Mutations in a nanobody against a Vibrionaceae MmcQ/YjbR family DNA-binding protein

Target, the MmcQ/YjbR family protein: MCDEESRVIRNEYIDYLLAKPCCEDSFPFGPEAHVFKVFNKMFALIGYRNEQLSITLKAAPEDVTFLTEEFTSIERGYHMNKKHWITITPSSDITVSMIEAWIDDSYSLVTSKLTKLEKSQIKK

Starting binder, a nanobody (VHH): ELQLVESGGGLVQAGGSLTVSCAASGFLSLFRVMGWSRQAPGKERELVAMIRSGGSTEYADTVEGRFTISRDNAKNTLYLQMNSLKPEDTAMYYCVASFGFMAGFDLESFKYWGQGTQVTVSG

The site is mostly helical. On the target, Asp63, Phe66, Leu67, Glu70 and the loop residue Phe71 form one part, and the helix from Ser97 to Leu109 supplies most of the rest. The starting binder meets the first part with Leu30 and Arg32 of CDR1 and the second with CDR3, whose Phe101 reaches both. Numbering is sequential along each chain and follows no antibody scheme. All structures and binding outcomes here are computed predictions, not measurements.

Consider first p.Leu28Phe, which is predicted to improve binding. Neither leucine nor phenylalanine at this CDR1 position keeps a steady contact with the target, so the contacts do not explain the gain. This mutant becomes the working design, the best so far and the basis for further mutations.

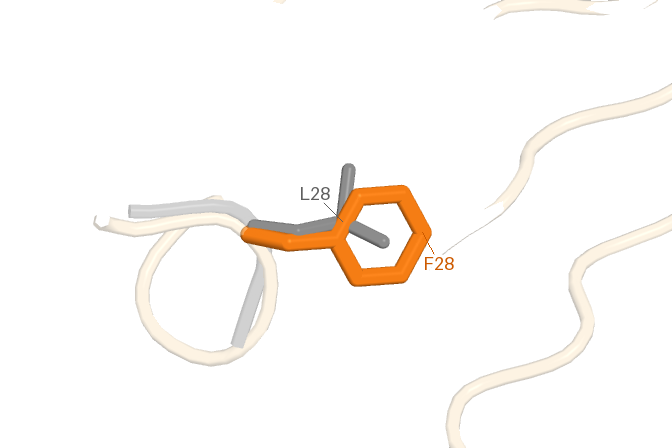
Close-up of p.Leu28Phe, with the old side chain gray and the new one orange; target residues, blue in close-ups, are too distant to appear here. Each close-up shows one of several predicted models, with close polar atoms joined by dashes; the description keeps to bonds found in a majority of the models.

For the p.Phe99Val mutant, the predicted strength of binding shrinks. In the working design, Phe99 of CDR3 lies against target Met98 and makes a backbone hydrogen bond to target Trp102. Valine still reaches Met98, but the hydrogen bond disappears, as does a contact between binder Phe27 and Met98. The short, branched side chain may seat both loops less well. Phe99 stays.

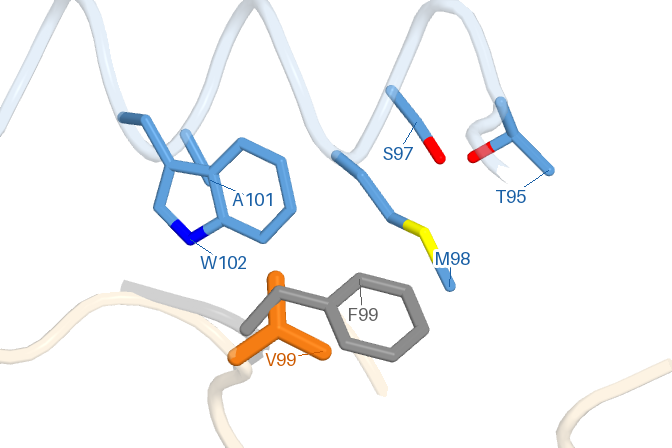
The p.Phe99Val mutation beside target Ser97, Met98 and Trp102.

Introduced into the binder, p.Leu30Ile/p.Phe99Leu/p.Gly100Ala/p.Phe101Leu gives a predicted affinity that is severely compromised. Beforehand, binder Leu30 rests on target Glu70 and Phe71, while binder Phe101 nestles among target Asp63, Phe66, Leu67, Trp102 and Asp105. The mutant cannot be placed reliably on the target. All the new side chains are hydrophobic, which suggests that size and shape also matter, though no single mutation can be blamed.

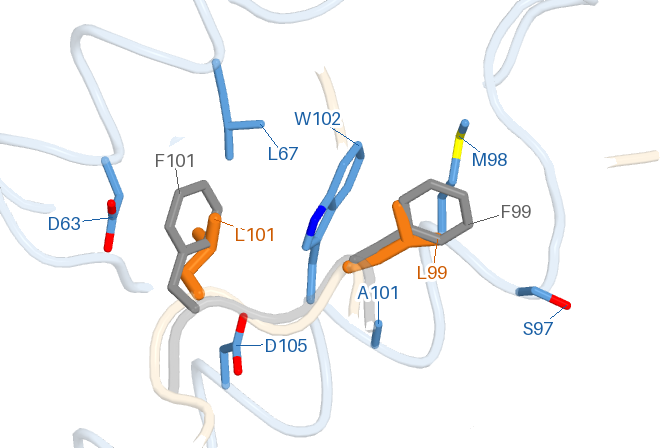
The p.Phe99Leu and p.Phe101Leu mutations with target Leu67, Met98, Trp102 and Asp105.

Consider p.Arg32Glu/p.Tyr112Arg, which is expected to worsen binding. Binder Arg32 leans on target Phe66, whereas glutamate finds no lasting partner. In CDR3, Tyr112 packs against and hydrogen bonds to target Ser97, which arginine only grazes. Either loss could matter, and a negative charge may be unwelcome near target Asp63, with which Arg32 forms a salt bridge in the starting design.

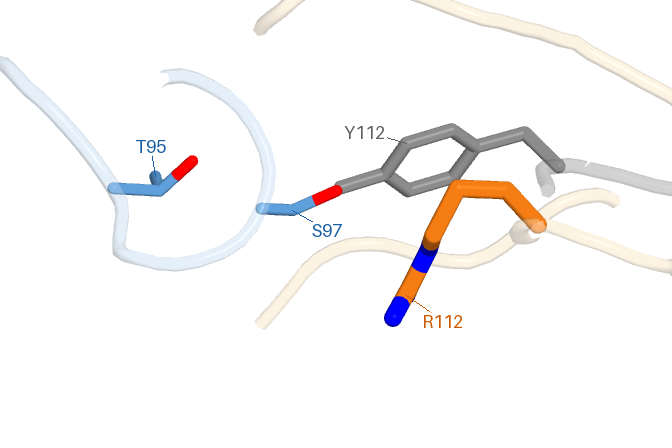
The p.Tyr112Arg mutation beside target Thr95 and Ser97.

For p.Ser29Met/p.Arg32Phe/p.Phe99Met/p.Met102Tyr, the modelled strength of binding falls sharply. In the working design, binder Met102 lies along target Asp105, Ser108 and Leu109, with a backbone hydrogen bond to Asp105, and binder Ser29 just brushes target Phe66. No dependable arrangement emerges for the mutant. With CDR1 and CDR3 altered together, the cause remains unresolved.

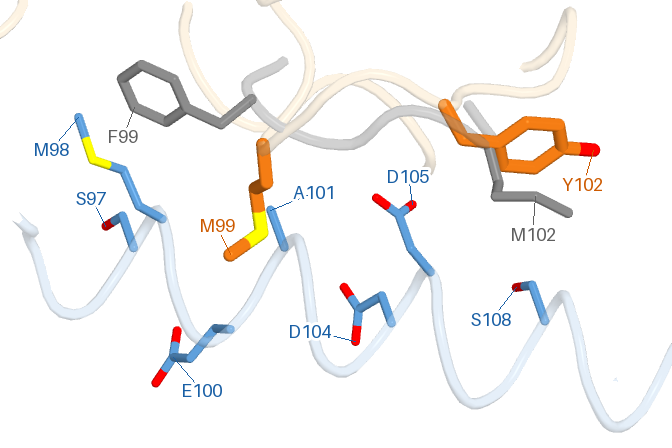
The p.Phe99Met and p.Met102Tyr mutations, overlaid on the working design's pose, with target Met98, Asp105 and Ser108.

With p.Gly100His/p.Phe101Gln in the binder, the computed affinity is greatly reduced. Binder Gly100 sits just within reach of target Ala101 and Asp105, so histidine might crowd that helix. Glutamine, meanwhile, puts a polar amide in place of a ring that contacts target Phe66, Leu67 and Trp102. Both explanations are inferences, since the mutant's position on the target is uncertain.

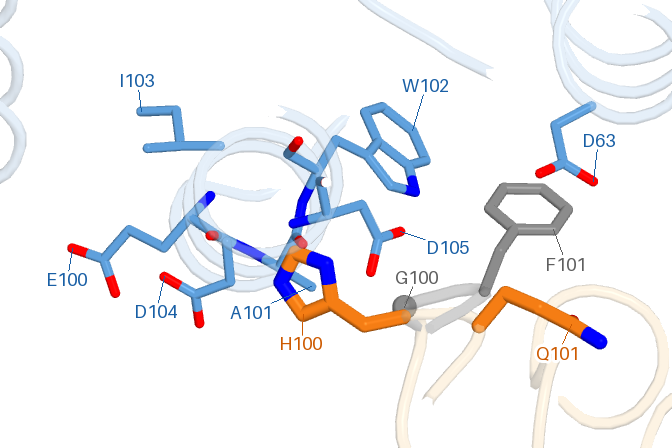
The p.Gly100His/p.Phe101Gln mutant, overlaid on the working design's pose, with target Asp63, Ala101, Trp102 and Asp105.

Consider p.Phe99Ile/p.Phe101Lys, which is predicted to weaken binding greatly. Both rings are removed from the interface, and no credible complex results. Lysine might seem a match for target Asp63 and Asp105, but those acids border a hydrophobic patch where burying a charge is probably costly. Isoleucine branches near the backbone as valine does, and may share its drawback at binder position 99.

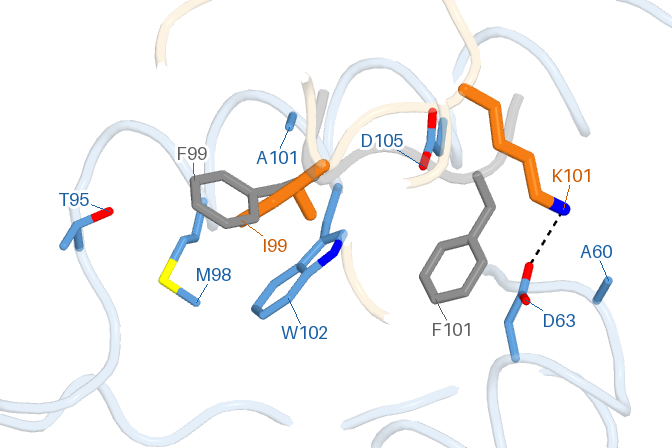
The p.Phe99Ile/p.Phe101Lys mutant with target Asp63, Met98, Trp102 and Asp105.

For the p.Arg32Met/p.Met102Asn mutant, the expected strength of binding drops steeply. The original side chains cover target Phe66 and the helix around target Leu109, respectively, and their replacements cannot be located with confidence. Asparagine may be too short and polar to substitute for binder Met102, although the loss of charge at position 32 could also contribute. The working design still carries only p.Leu28Phe.

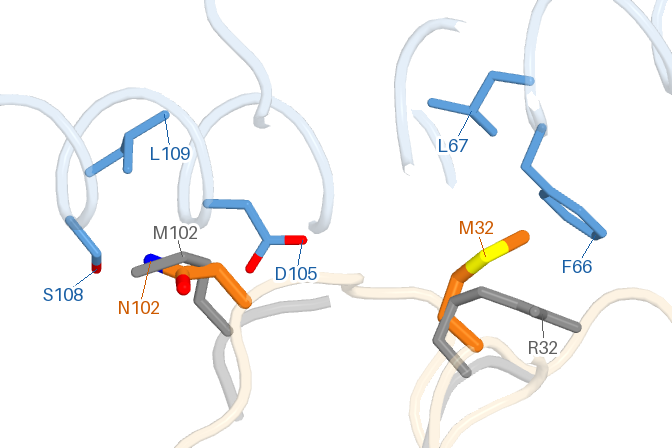
The p.Arg32Met/p.Met102Asn mutant with target Phe66, Asp105, Ser108 and Leu109.

Introduced into the binder, p.Gly100Ser/p.Met102Arg gives a predicted affinity that is improved. Where glycine hardly met the target, serine hydrogen bonds to target Asp105. Arginine preserves methionine's backbone hydrogen bond and its packing along target Asp105, Ser108 and Leu109, and adds a hydrogen bond to Ser108. A small hydroxyl and a long chain with a polar tip both plausibly suit this surface, but their contributions are not separated. Both mutations enter the working design.

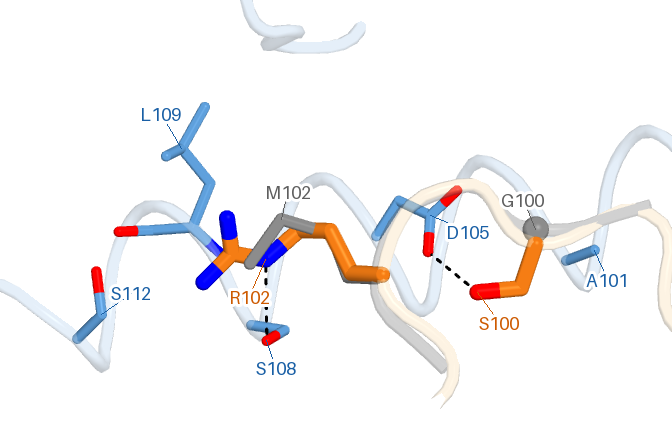
The p.Gly100Ser/p.Met102Arg mutant with target Ala101, Asp105, Ser108 and Leu109.

Consider p.Phe101Val/p.Arg102Tyr, which is modelled as binding far more weakly. Valine retains the backbone hydrogen bond to target Asp105 and packs there, but loses target Asp63, Phe66, Leu67 and Trp102. Tyrosine keeps arginine's contacts apart from the hydrogen bond to target Ser108. Binder Arg32 regains its salt bridge to Asp63, without making up the difference. The vacated hydrophobic patch seems the likeliest cause.

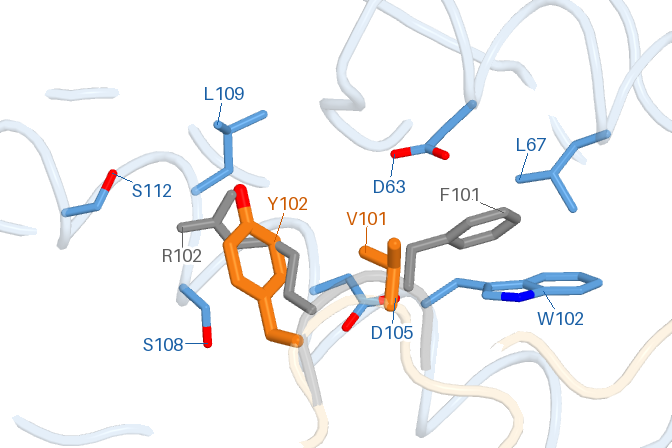
The p.Phe101Val/p.Arg102Tyr mutant with target Leu67, Trp102, Asp105 and Ser108.

For p.Phe101Asn, the predicted strength of binding shrinks drastically. The binder loses the ring that links target Phe66 and Leu67 with target Trp102, and no longer settles into a trustworthy position. Because this mutation comes alone, the loss can be assigned to binder position 101. A small polar amide presumably cannot replace such a broad nonpolar surface.

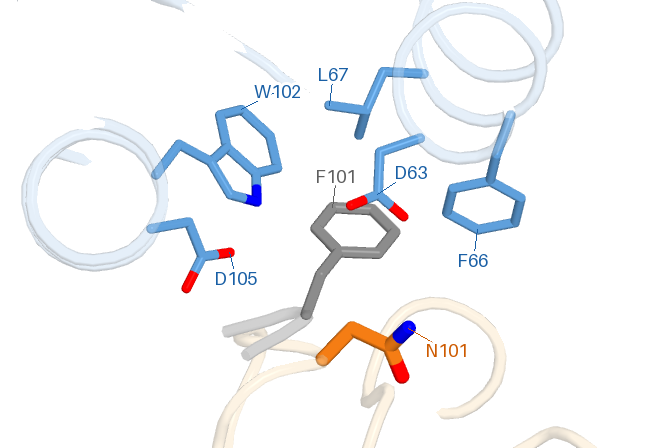
The p.Phe101Asn mutation among target Asp63, Phe66, Leu67, Trp102 and Asp105.

Placed in the working design, p.Phe101Tyr leaves the computed affinity severely compromised. Tyrosine keeps the ring and adds only a hydroxyl, yet the complex is no longer predicted with confidence. The space bounded by target Asp63, Leu67 and Trp102 may be too tight for that group, or may bury it without a suitable partner. Aromatic character alone appears insufficient, and Phe101 stays.

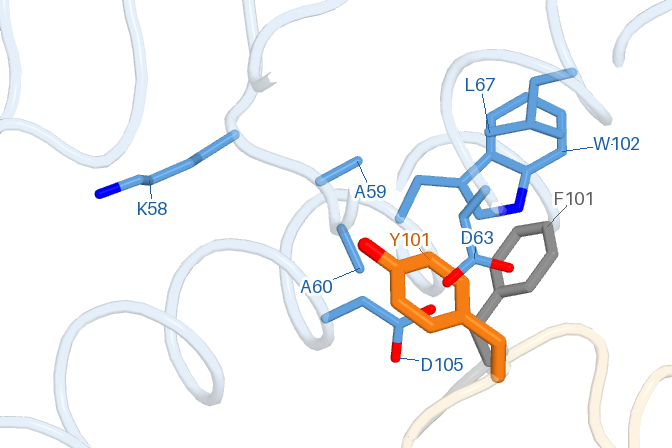
The p.Phe101Tyr mutation with target Ala60, Asp63, Leu67 and Trp102.

Consider p.Arg32Tyr/p.Ser100Lys/p.Arg102Lys/p.Tyr112Thr, which is expected to make binding much worse. Binder Tyr32 still rests on target Phe66. Lys100 lies against target Ala101, Asp104 and Asp105 but lacks serine's hydrogen bond. Lys102 keeps its backbone bond to Asp105, yet leaves target Ser108 and Leu109 for salt bridges with target Glu62 and Asp63. Thr112 loses touch with target Ser97. The new charge pairs apparently do not repay the combined losses.

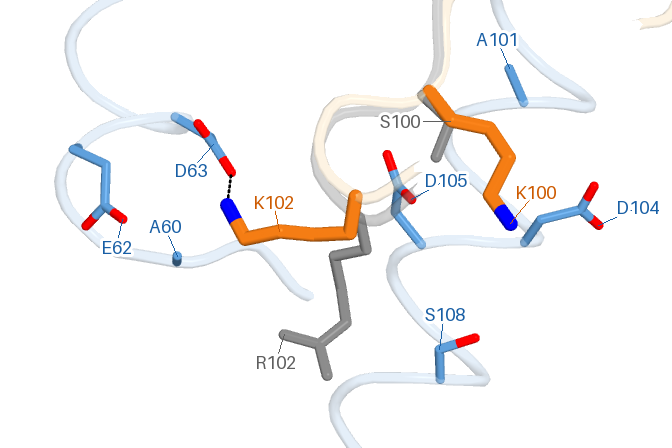
The p.Ser100Lys and p.Arg102Lys mutations with target Glu62, Asp63, Asp104 and Asp105.

For the p.Phe99Leu/p.Phe101Ser mutant, the modelled strength of binding is far lower. The binder gives up one ring against target Ser97 and Met98 and another against the patch around target Leu67, and its placement becomes unreliable. Given the single mutations at position 101, serine could account for this, so the cost of leucine at 99 remains unknown.

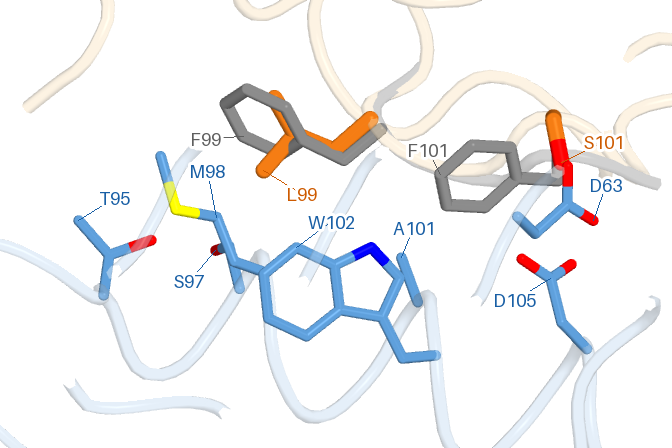
The p.Phe99Leu/p.Phe101Ser mutant, overlaid on the working design's pose, with target Asp63, Met98 and Trp102.

Introduced together, p.Ser53Gly/p.Ser100Ala/p.Arg102Met/p.Glu108Asp gives a predicted affinity that is reduced. Binder positions 53, in CDR2, and 108, in CDR3, have no stable target contact before or after. Alanine touches target Ala101 but cannot supply serine's hydrogen bond to Asp105, and methionine keeps arginine's packing without its bond to target Ser108. The lost hydrogen bonds are a reasonable explanation, though indirect effects on the loops are possible.

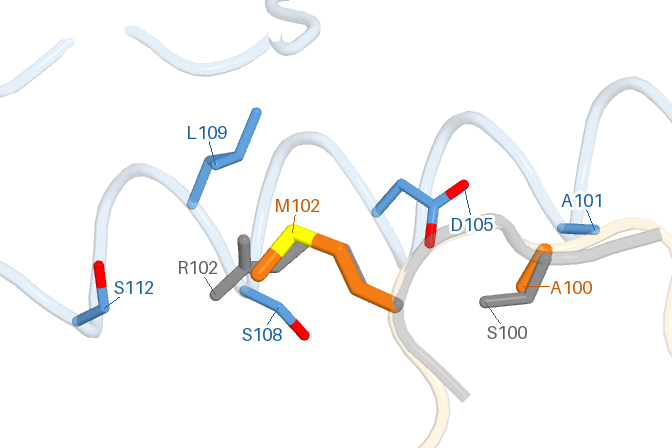
The p.Ser100Ala and p.Arg102Met mutations with target Ala101, Asp105, Ser108 and Leu109.

Consider p.Ser29Arg/p.Ser53Ala/p.Arg102Met/p.Tyr112Thr, which is predicted to improve binding. Binder Ser29 only skimmed target Phe66, whereas arginine forms a salt bridge with target Glu70, and neighboring binder Leu30 now also packs against Phe66. Ala53 makes no steady contact, Met102 gives up the hydrogen bond to target Ser108, and Thr112 releases target Ser97. The added CDR1 contacts plausibly outweigh these losses, although no mutant tests Arg29 alone. All four mutations are kept.

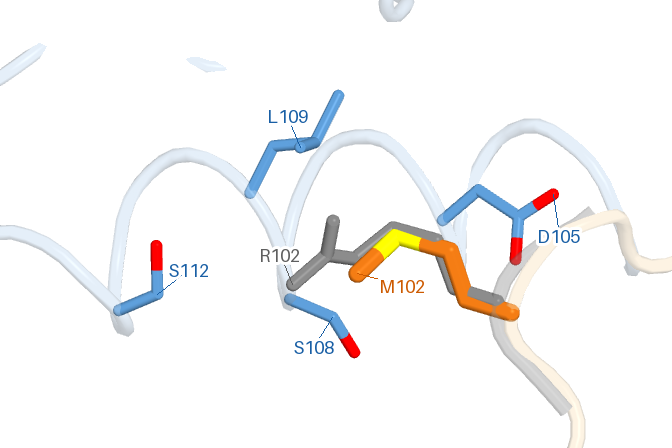
The p.Arg102Met mutation beside target Asp105, Ser108, Leu109 and Ser112.

This last mutant is the best design overall. It differs from the start by p.Leu28Phe/p.Ser29Arg/p.Ser53Ala/p.Gly100Ser/p.Tyr112Thr and is predicted to bind far better, with a confidently modelled interface.

Final binder: ELQLVESGGGLVQAGGSLTVSCAASGFFRLFRVMGWSRQAPGKERELVAMIRAGGSTEYADTVEGRFTISRDNAKNTLYLQMNSLKPEDTAMYYCVASFSFMAGFDLESFKTWGQGTQVTVSG

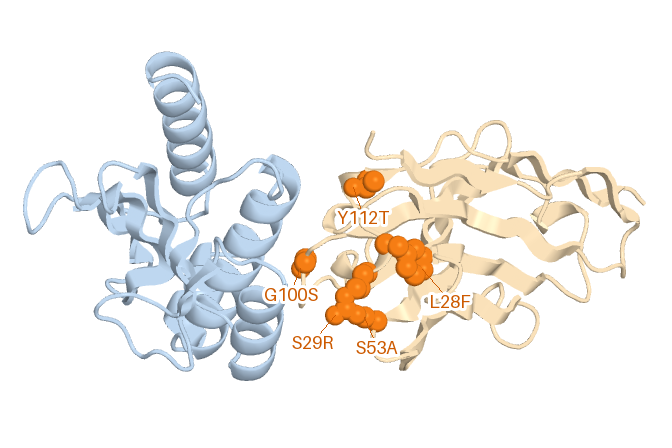
The whole final complex, with the target pale blue, the binder pale orange and the side chains that differ from the start as orange spheres.

The predictions favor a binder centered on CDR3 positions 99 to 102. Phenylalanine at 101, against target Asp63, Phe66, Leu67 and Trp102, is the clearest preference: every mutant replacing it fares far worse, even with tyrosine. Position 99 prefers phenylalanine to valine beside target Met98. Position 100 appears to suit a small hydrogen bond donor, serine, facing target Asp105, which also makes backbone hydrogen bonds with binder residues 101 and 102. At 102, a long flexible side chain, methionine or arginine, fits along target Ser108 and Leu109.

In CDR1, the favored arrangement has Phe27 on target Met98, Arg29 paired with target Glu70, and Leu30 and Arg32 over target Phe66, while Phe28 helps without an evident contact. Binder Tyr112 is dispensable in this setting. The predictions argue against shrinking the binder's rings at 99 and 101, adding polarity at 101, or trading established packing and hydrogen bonds for charge pairs simply because the site is acidic.